# A helical minibinder against an ABM domain protein

The starting design is a 92-residue minibinder that lays its second helix across an ABM domain-containing protein from Actinomycetes. Every structure and binding outcome here comes from computer prediction, with nothing measured in the lab.

Target: MAYVTLMEFGVDFDTHLKIGETVGDAPVAGLIVHAAGPSEHGVHSLDVWETKEDSTRFFTERMLPALRQLGIEGGPPVNFQEFDLPLVLRG

Starting design: PSLFERVERRAQRLLRQIERVEEEAEDRDDKQEVRKVKFILEWYLAELELAEEAGDGDNVELLEKIRRELRRLRREIRRLRRIVRRNRRRSR

At one end of helix 2, the binder's Q32 and K36 meet a target strand, hydrogen bonding to the backbone of E82 and V78. In the middle, the binder's F39, I40, W43 and Y44 gather around the target loop carrying P76 and P77. At the other end, the binder's L50 rests against a target helix, and D56, in the binder's next loop, forms a salt bridge with that helix's R68.

Each mutant is made from the template, meaning the best design so far, and compared with it. Edits are always in the binder.

## The middle of helix 2

What do F39V and W43Y do? F39 lies against the target's M7, P77 and F80, while W43 sits among F9, L64, L67 and the G75 to P77 loop.

Result: Predicted affinity falls sharply, and the model cannot place the binder with confidence. Both edits shrink an aromatic side chain, which probably leaves a nonpolar surface poorly covered.

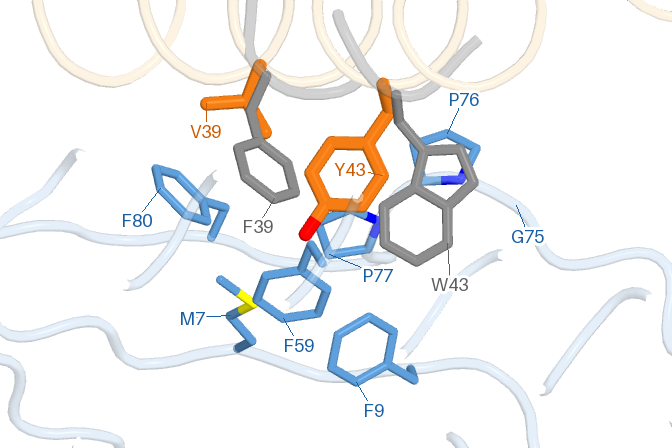
W43Y and F39V near the target's M7, F9, P76, P77 and F80, with old side chains in gray, new ones in orange and target residues in blue. Throughout, dashed lines are the polar contacts of just the one model drawn; the text counts only contacts that most of the models share.

How about R35A with I40M? R35 only grazes the target's F80 and E82, and I40 rests on P76.

Result: Computed binding is about the same, so the template stays. A35 touches E82 and M40 keeps the P76 contact, while the binder's K38 comes near the target's like-charged K52. The arginine seems dispensable.

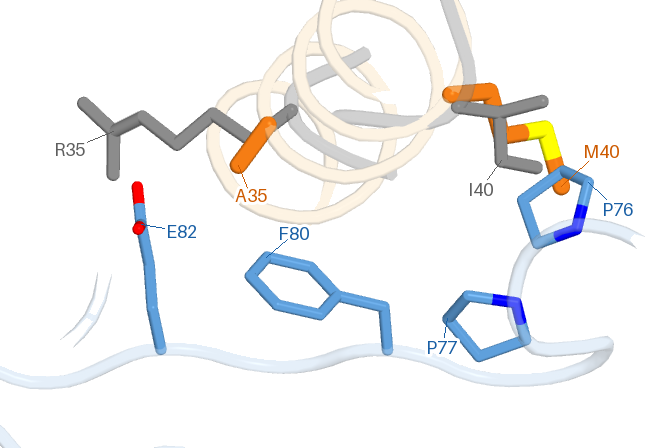
I40M and R35A beside the target's P76, P77, F80 and E82.

What happens with K36H and W43I? K36 hydrogen bonds to the target's V78 backbone and leans on F80, and W43 bridges the target's helix and proline loop.

Result: Predicted binding is much weaker, with no reliable placement. Isoleucine is unlikely to span what tryptophan's double ring does, though the lost lysine may also matter.

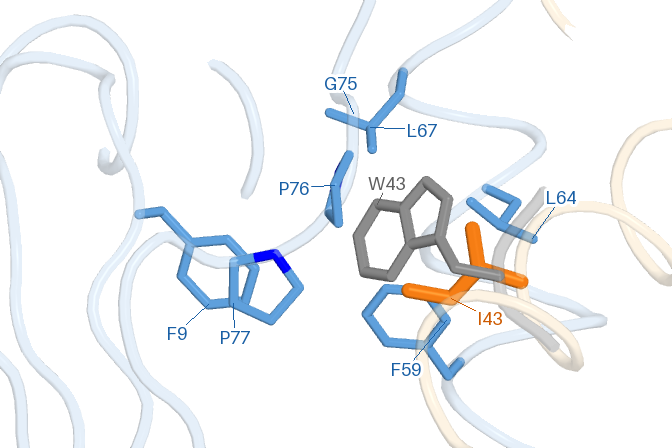
W43I among the target's F9, F59, L64, L67, P76 and P77.

What comes of F39N and I40D? These put polar groups where F39 meets the target's M7, P77 and F80 and where I40 meets P76.

Result: Predicted affinity rises, and this mutant becomes the template. N39 keeps only the F80 contact, D40 stays on P76, and K36 loses its hydrogen bond to V78. The contacts do not explain the gain, and neither edit can be credited alone.

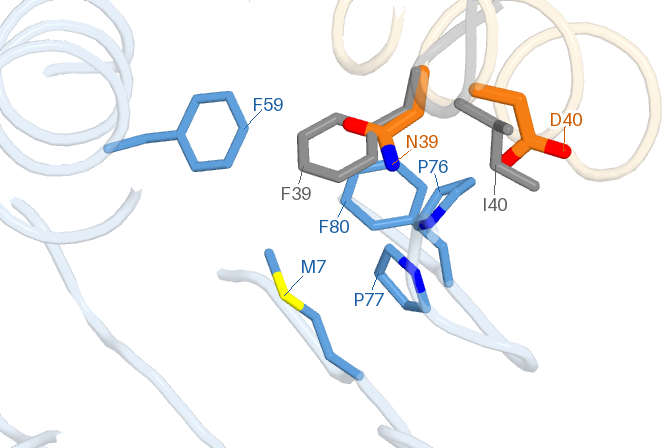
F39N and I40D with the target's M7, F59, P76, P77 and F80.

## Along the proline loop and the strand

How does the new template take K36V and D40I? K36 lies against the target's F80, and position 40, over P76, returns to its starting residue.

Result: Computed binding goes down steeply, and the pose becomes uncertain. The starting design docks with I40, so suspicion falls on valine, which lacks lysine's reach, although undoing D40 may contribute.

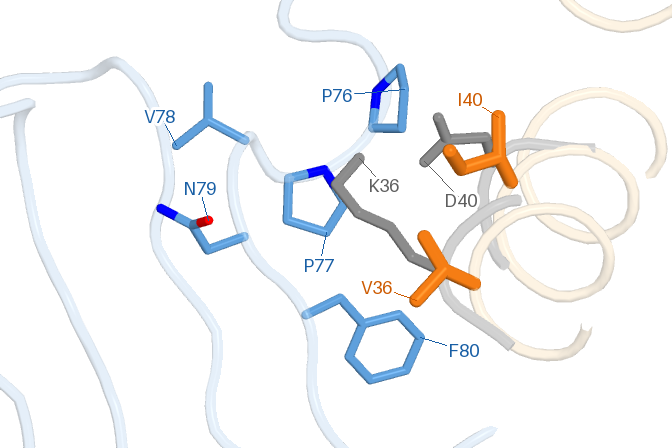
K36V and D40I along the target's P76 to F80.

What about D40Y with E47Q? D40 touches the target's P76, while E47 just brushes L64 and G74.

Result: Predicted affinity is far lower, and no convincing complex emerges. A tyrosine ring may be too wide for a spot that accommodates isoleucine, methionine and aspartate, but E47 also loses its charge.

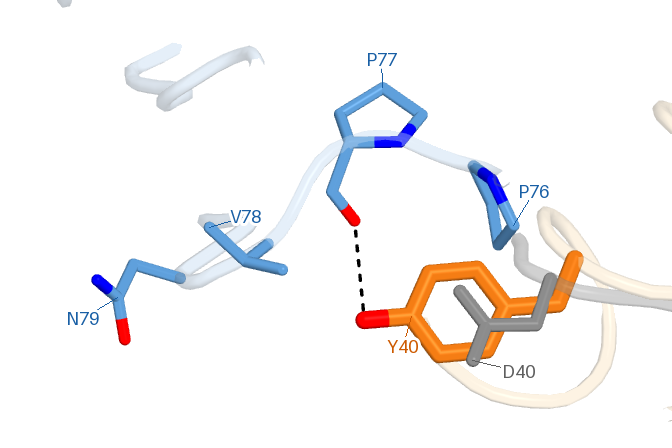
D40Y beside the target's P76, P77, V78 and N79.

And if D40Y is paired with R35F? In the template, R35 rests against the target's E82 and D40 against P76.

Result: Again predicted binding is much weaker and the placement unreliable. Two large losses sharing D40Y point toward the tyrosine, leaving the effect of F35 unclear.

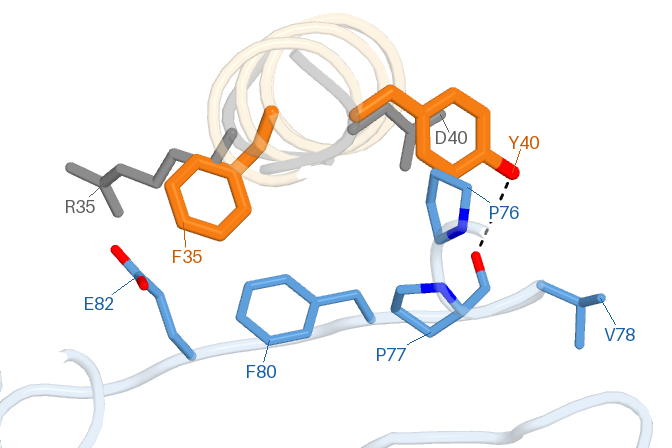
R35F and D40Y with the target's P76, P77, V78, F80 and E82.

What follows from N39Q and D40P? N39 contacts the target's F80, and its neighbor D40 contacts P76.

Result: There is a large fall in predicted affinity. Q39 reaches P77 as well as F80, P40 stays on P76, and R35 gains a salt bridge with E82, while L50 loses touch with R68. The likeliest cause is proline, which lacks a backbone NH and tends to bend a helix.

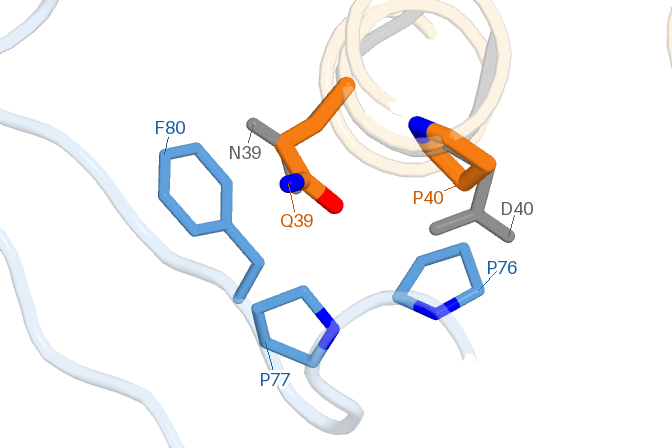
N39Q and D40P against the target's P76, P77 and F80.

How do Q32Y and W43I fare? Q32 lies on the target's Q81, and W43, in this template, touches F9, F59, L64, L67 and the proline loop.

Result: Computed binding drops a long way, and the model finds no trustworthy pose. Every mutant lacking W43 behaves this way, suggesting that it anchors the interface, though each carries a second edit.

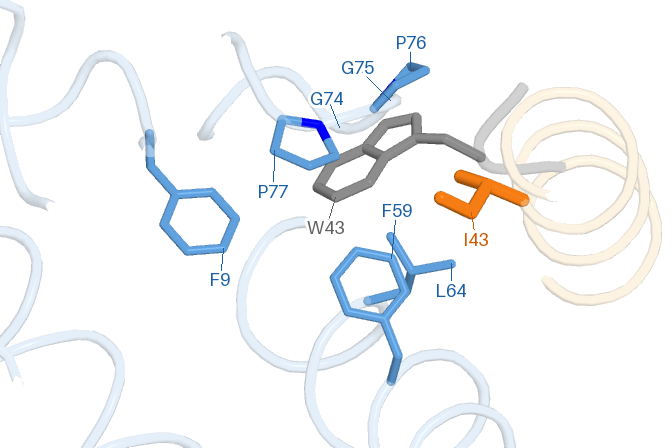
W43I surrounded by the target's F9, F59, L64 and G74 to P77.

What is the effect of K36E and Y44E? K36 leans on the target's F80, and the Y44 ring covers P76.

Result: Predicted affinity is much lower, and the docking is uncertain. Aromatic rings stack well on proline, and glutamate is probably a poor substitute. The charge reversal at 36 may add to the loss.

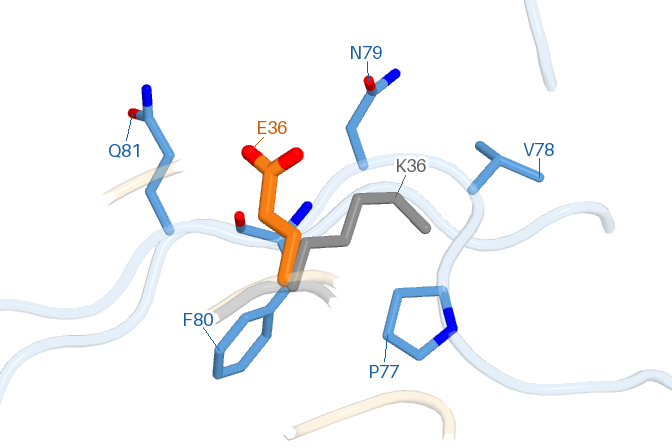
K36E near the target's P77 to Q81, with the mutant laid onto the template's pose.

## Toward the target's R68

What do K36Y and A54D bring? K36 touches the target's F80, while A54, further along helix 2, is at the fringe of R68.

Result: Predicted binding weakens greatly. Yet Y36 contacts V78 and N79 and hydrogen bonds to the N79 backbone, and D54 forms a salt bridge with R68. These favorable-looking contacts leave the loss unexplained, although it fits the pattern of other mutants that give up K36.

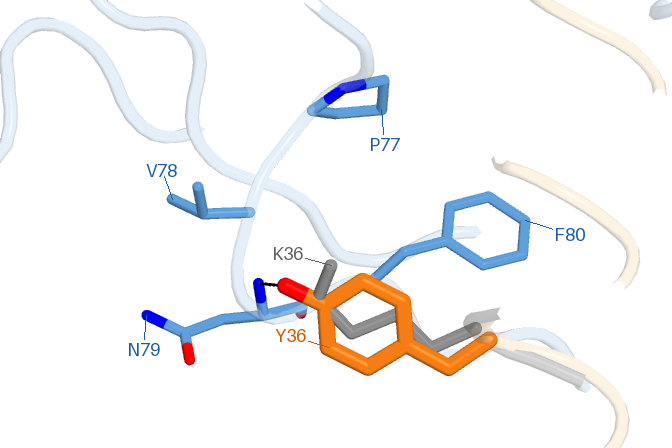
K36Y alongside the target's P77, V78, N79 and F80.

What happens with two tyrosines, E47Y and A54Y? E47 makes glancing contact with the target's L64 and G74, as A54 does with R68.

Result: Predicted affinity falls steeply. Y47 only skims L64, and Y54 lies against R68. The contacts give no clear cause, but both mutants that remove the acid at 47 do badly, so it may matter more than its light touch suggests.

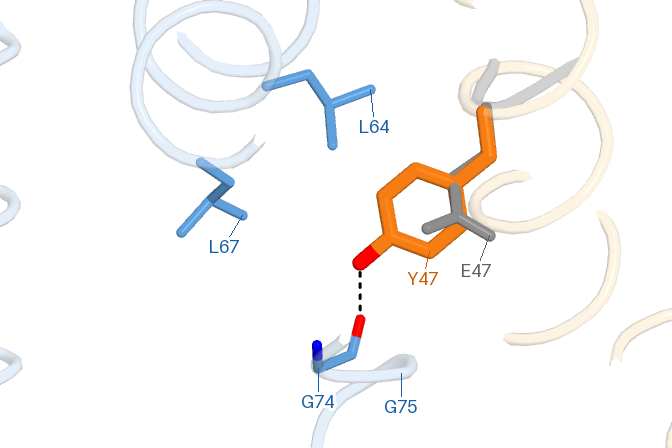
E47Y near the target's L64, L67, G74 and G75.

How about L50G and D56E? L50 covers the target's L64, P65 and R68, and D56 holds R68 in a salt bridge.

Result: Computed binding goes down. G50 hardly reaches R68, and E56 makes no lasting contact with the target. Losing both the nonpolar cover and the ion pair probably accounts for this, and glycine may also loosen the helix.

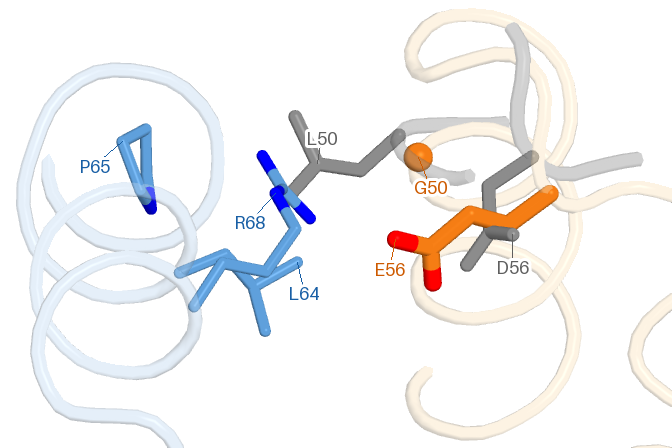
L50G and D56E facing the target's L64, P65 and R68.

What comes of N39E and Y44M? Back in the middle of helix 2, N39 meets the target's F80 and Y44 meets P76.

Result: Predicted binding is far weaker, and the binder's position is left in doubt. Both replacements of Y44 accompany large losses, consistent with P76 favoring a ring. A charge beside F80 could be costly too.

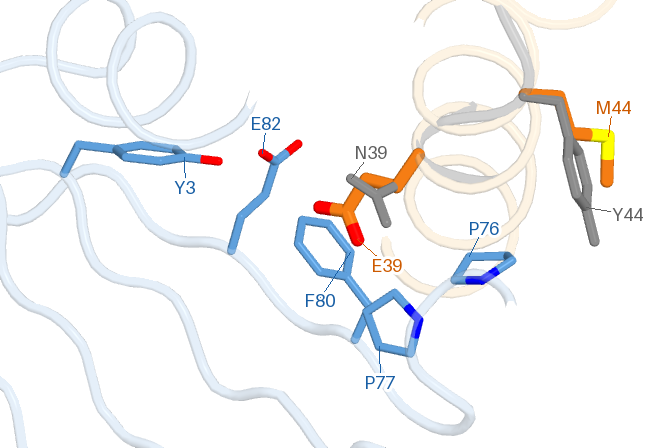
N39E and Y44M near the target's P76, P77, F80 and E82, with the mutant laid onto the template's pose.

What do Q32L and L50D change? Q32 touches the target's Q81, and L50 sits over L64, P65 and R68.

Result: Predicted affinity is lower. L32 loses steady contact, while D50 keeps L64, gives up P65 and forms a salt bridge with R68. D56 loses its own bridge to R68 and W43 loses L64, although A54 now touches R68 and R35 turns its E82 contact into a salt bridge. The new acid seems to replace an existing ion pair at the cost of nonpolar contact.

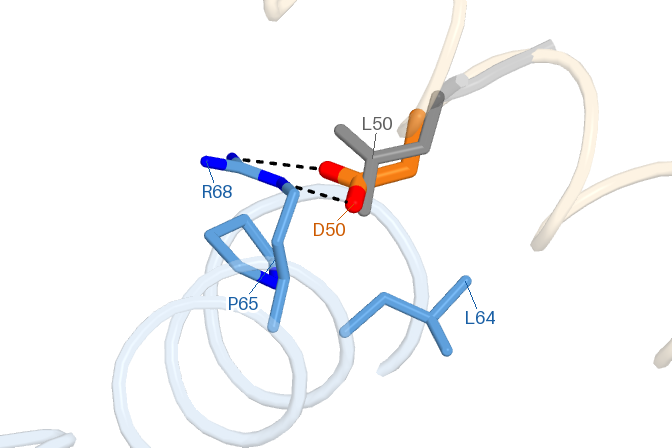
L50D beside the target's L64, P65 and R68.

How do R35V and A51V compare with the template? R35 rests on the target's E82, and A51 is at the edge of R68.

Result: Computed binding is essentially unchanged, and the template stays. V35 touches F80 and E82, while V51 still only grazes R68. Both positions appear to accept a small branched side chain.

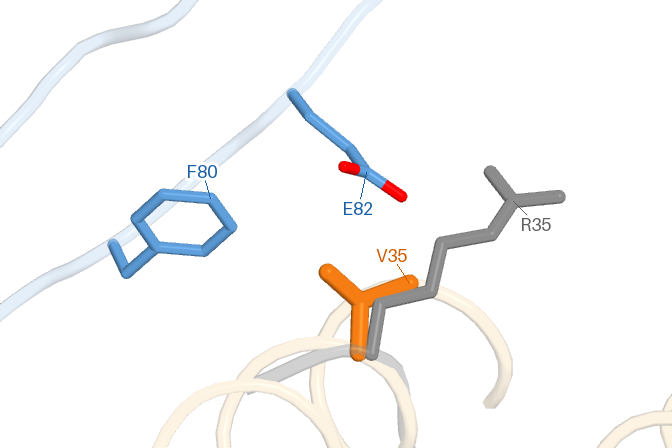
R35V next to the target's F80 and E82.

What about E49D with A54E? E49 has no regular partner on the target, and A54 only just reaches R68.

Result: Predicted affinity is higher, and this mutant becomes the template. E54 forms a salt bridge with R68, D56 keeps its own, and E47 settles against L64. D49 stays off the target, so the added ion pair is the likelier cause, though it is not isolated. D54 also bridges to R68, and its poor outcome may owe more to the accompanying K36Y.

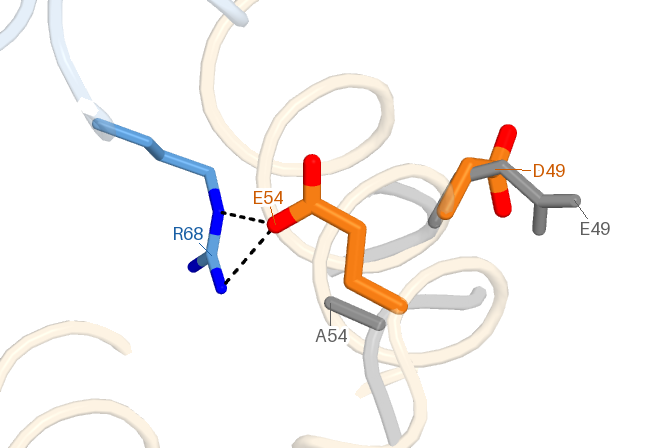
A54E and E49D, with the target's R68.

## The strand side of the interface

What do F4Y and R35K do? F4, in helix 1, makes no consistent target contact, and R35 lies against the target's E82.

Result: Predicted affinity holds about level, and neither edit is kept. Y4 remains off the interface and K35 keeps the E82 contact, as might be expected of such conservative swaps.

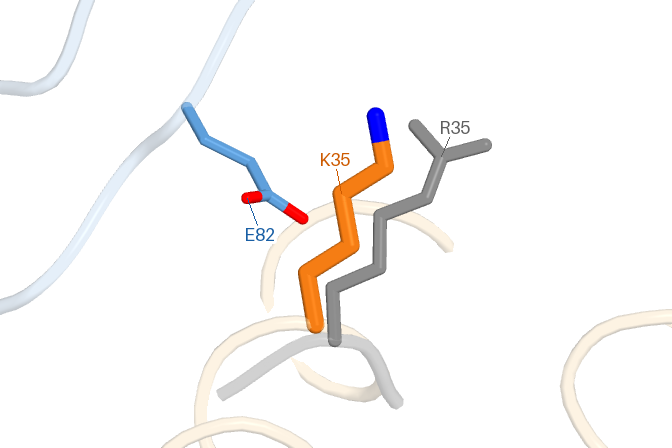
R35K beside the target's E82.

How do Q32S and K36E turn out? Q32 touches the target's Q81, and in this template K36 hydrogen bonds to the backbone of P77.

Result: Predicted binding is weaker. S32 no longer holds Q81, E36 hydrogen bonds to the N79 backbone instead of P77, and E47 loses L64. Serine is probably too short, and glutamate cannot donate a hydrogen bond to a backbone carbonyl as lysine can. The binder still docks with E36, which suggests Y44E contributes to the larger loss seen earlier.

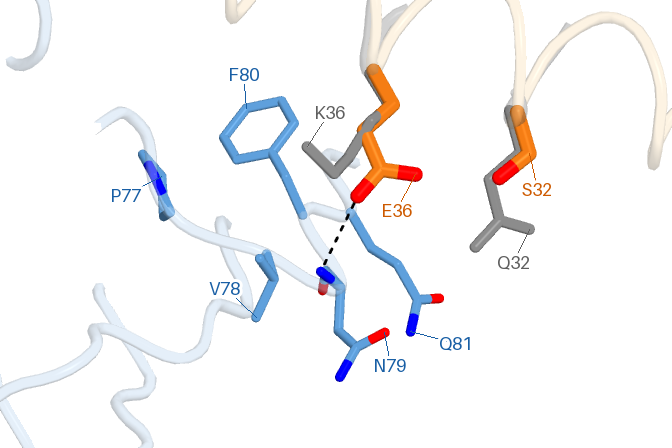
K36E and Q32S along the target's P77 to Q81.

## What this target wants

The best design overall carries F39N, I40D, E49D and A54E. Its predicted affinity is higher than the starting design's, and its interface is modelled with confidence.

Final design: PSLFERVERRAQRLLRQIERVEEEAEDRDDKQEVRKVKNDLEWYLAELDLAEEEGDGDNVELLEKIRRELRRLRREIRRLRRIVRRNRRRSR

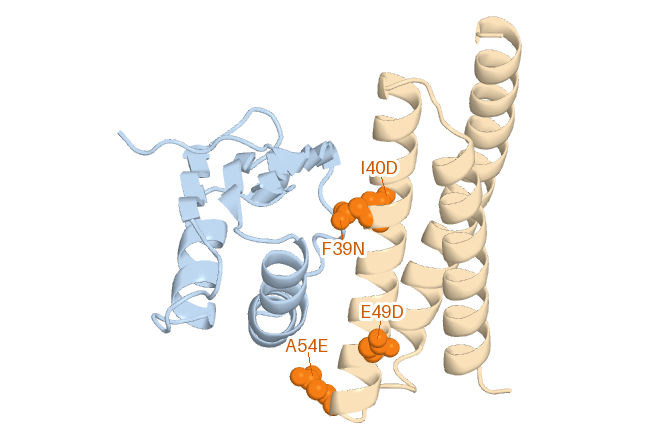
The whole final complex, with the target in pale blue, the binder in pale orange and side chains that differ from the start as orange spheres.

Because all edits come in pairs, the preferences of single positions are inferences. The predictions favor an aromatic center on helix 2, with W43 among the target's F9, F59, L67 and proline loop, and Y44 on P76. Beside it they favor the small polar pair N39 and D40, facing F80 and P76.

On the target's strand side, they favor long polar side chains: Q32 against Q81, and K36 within reach of the backbone around P77. Position 35 is permissive, taking alanine, valine, lysine or arginine. On the target's helix side, they favor a nonpolar L50 over L64 and P65, E47 beside L64, and the acids E54 and D56 paired with R68.

The predictions argue against replacing W43, Y44 or K36, against tyrosine or proline at 40, and against trading L50 for glycine or an acid. They also caution against judging an edit by a new hydrogen bond or salt bridge alone, since several mutants gain one while their computed binding goes down.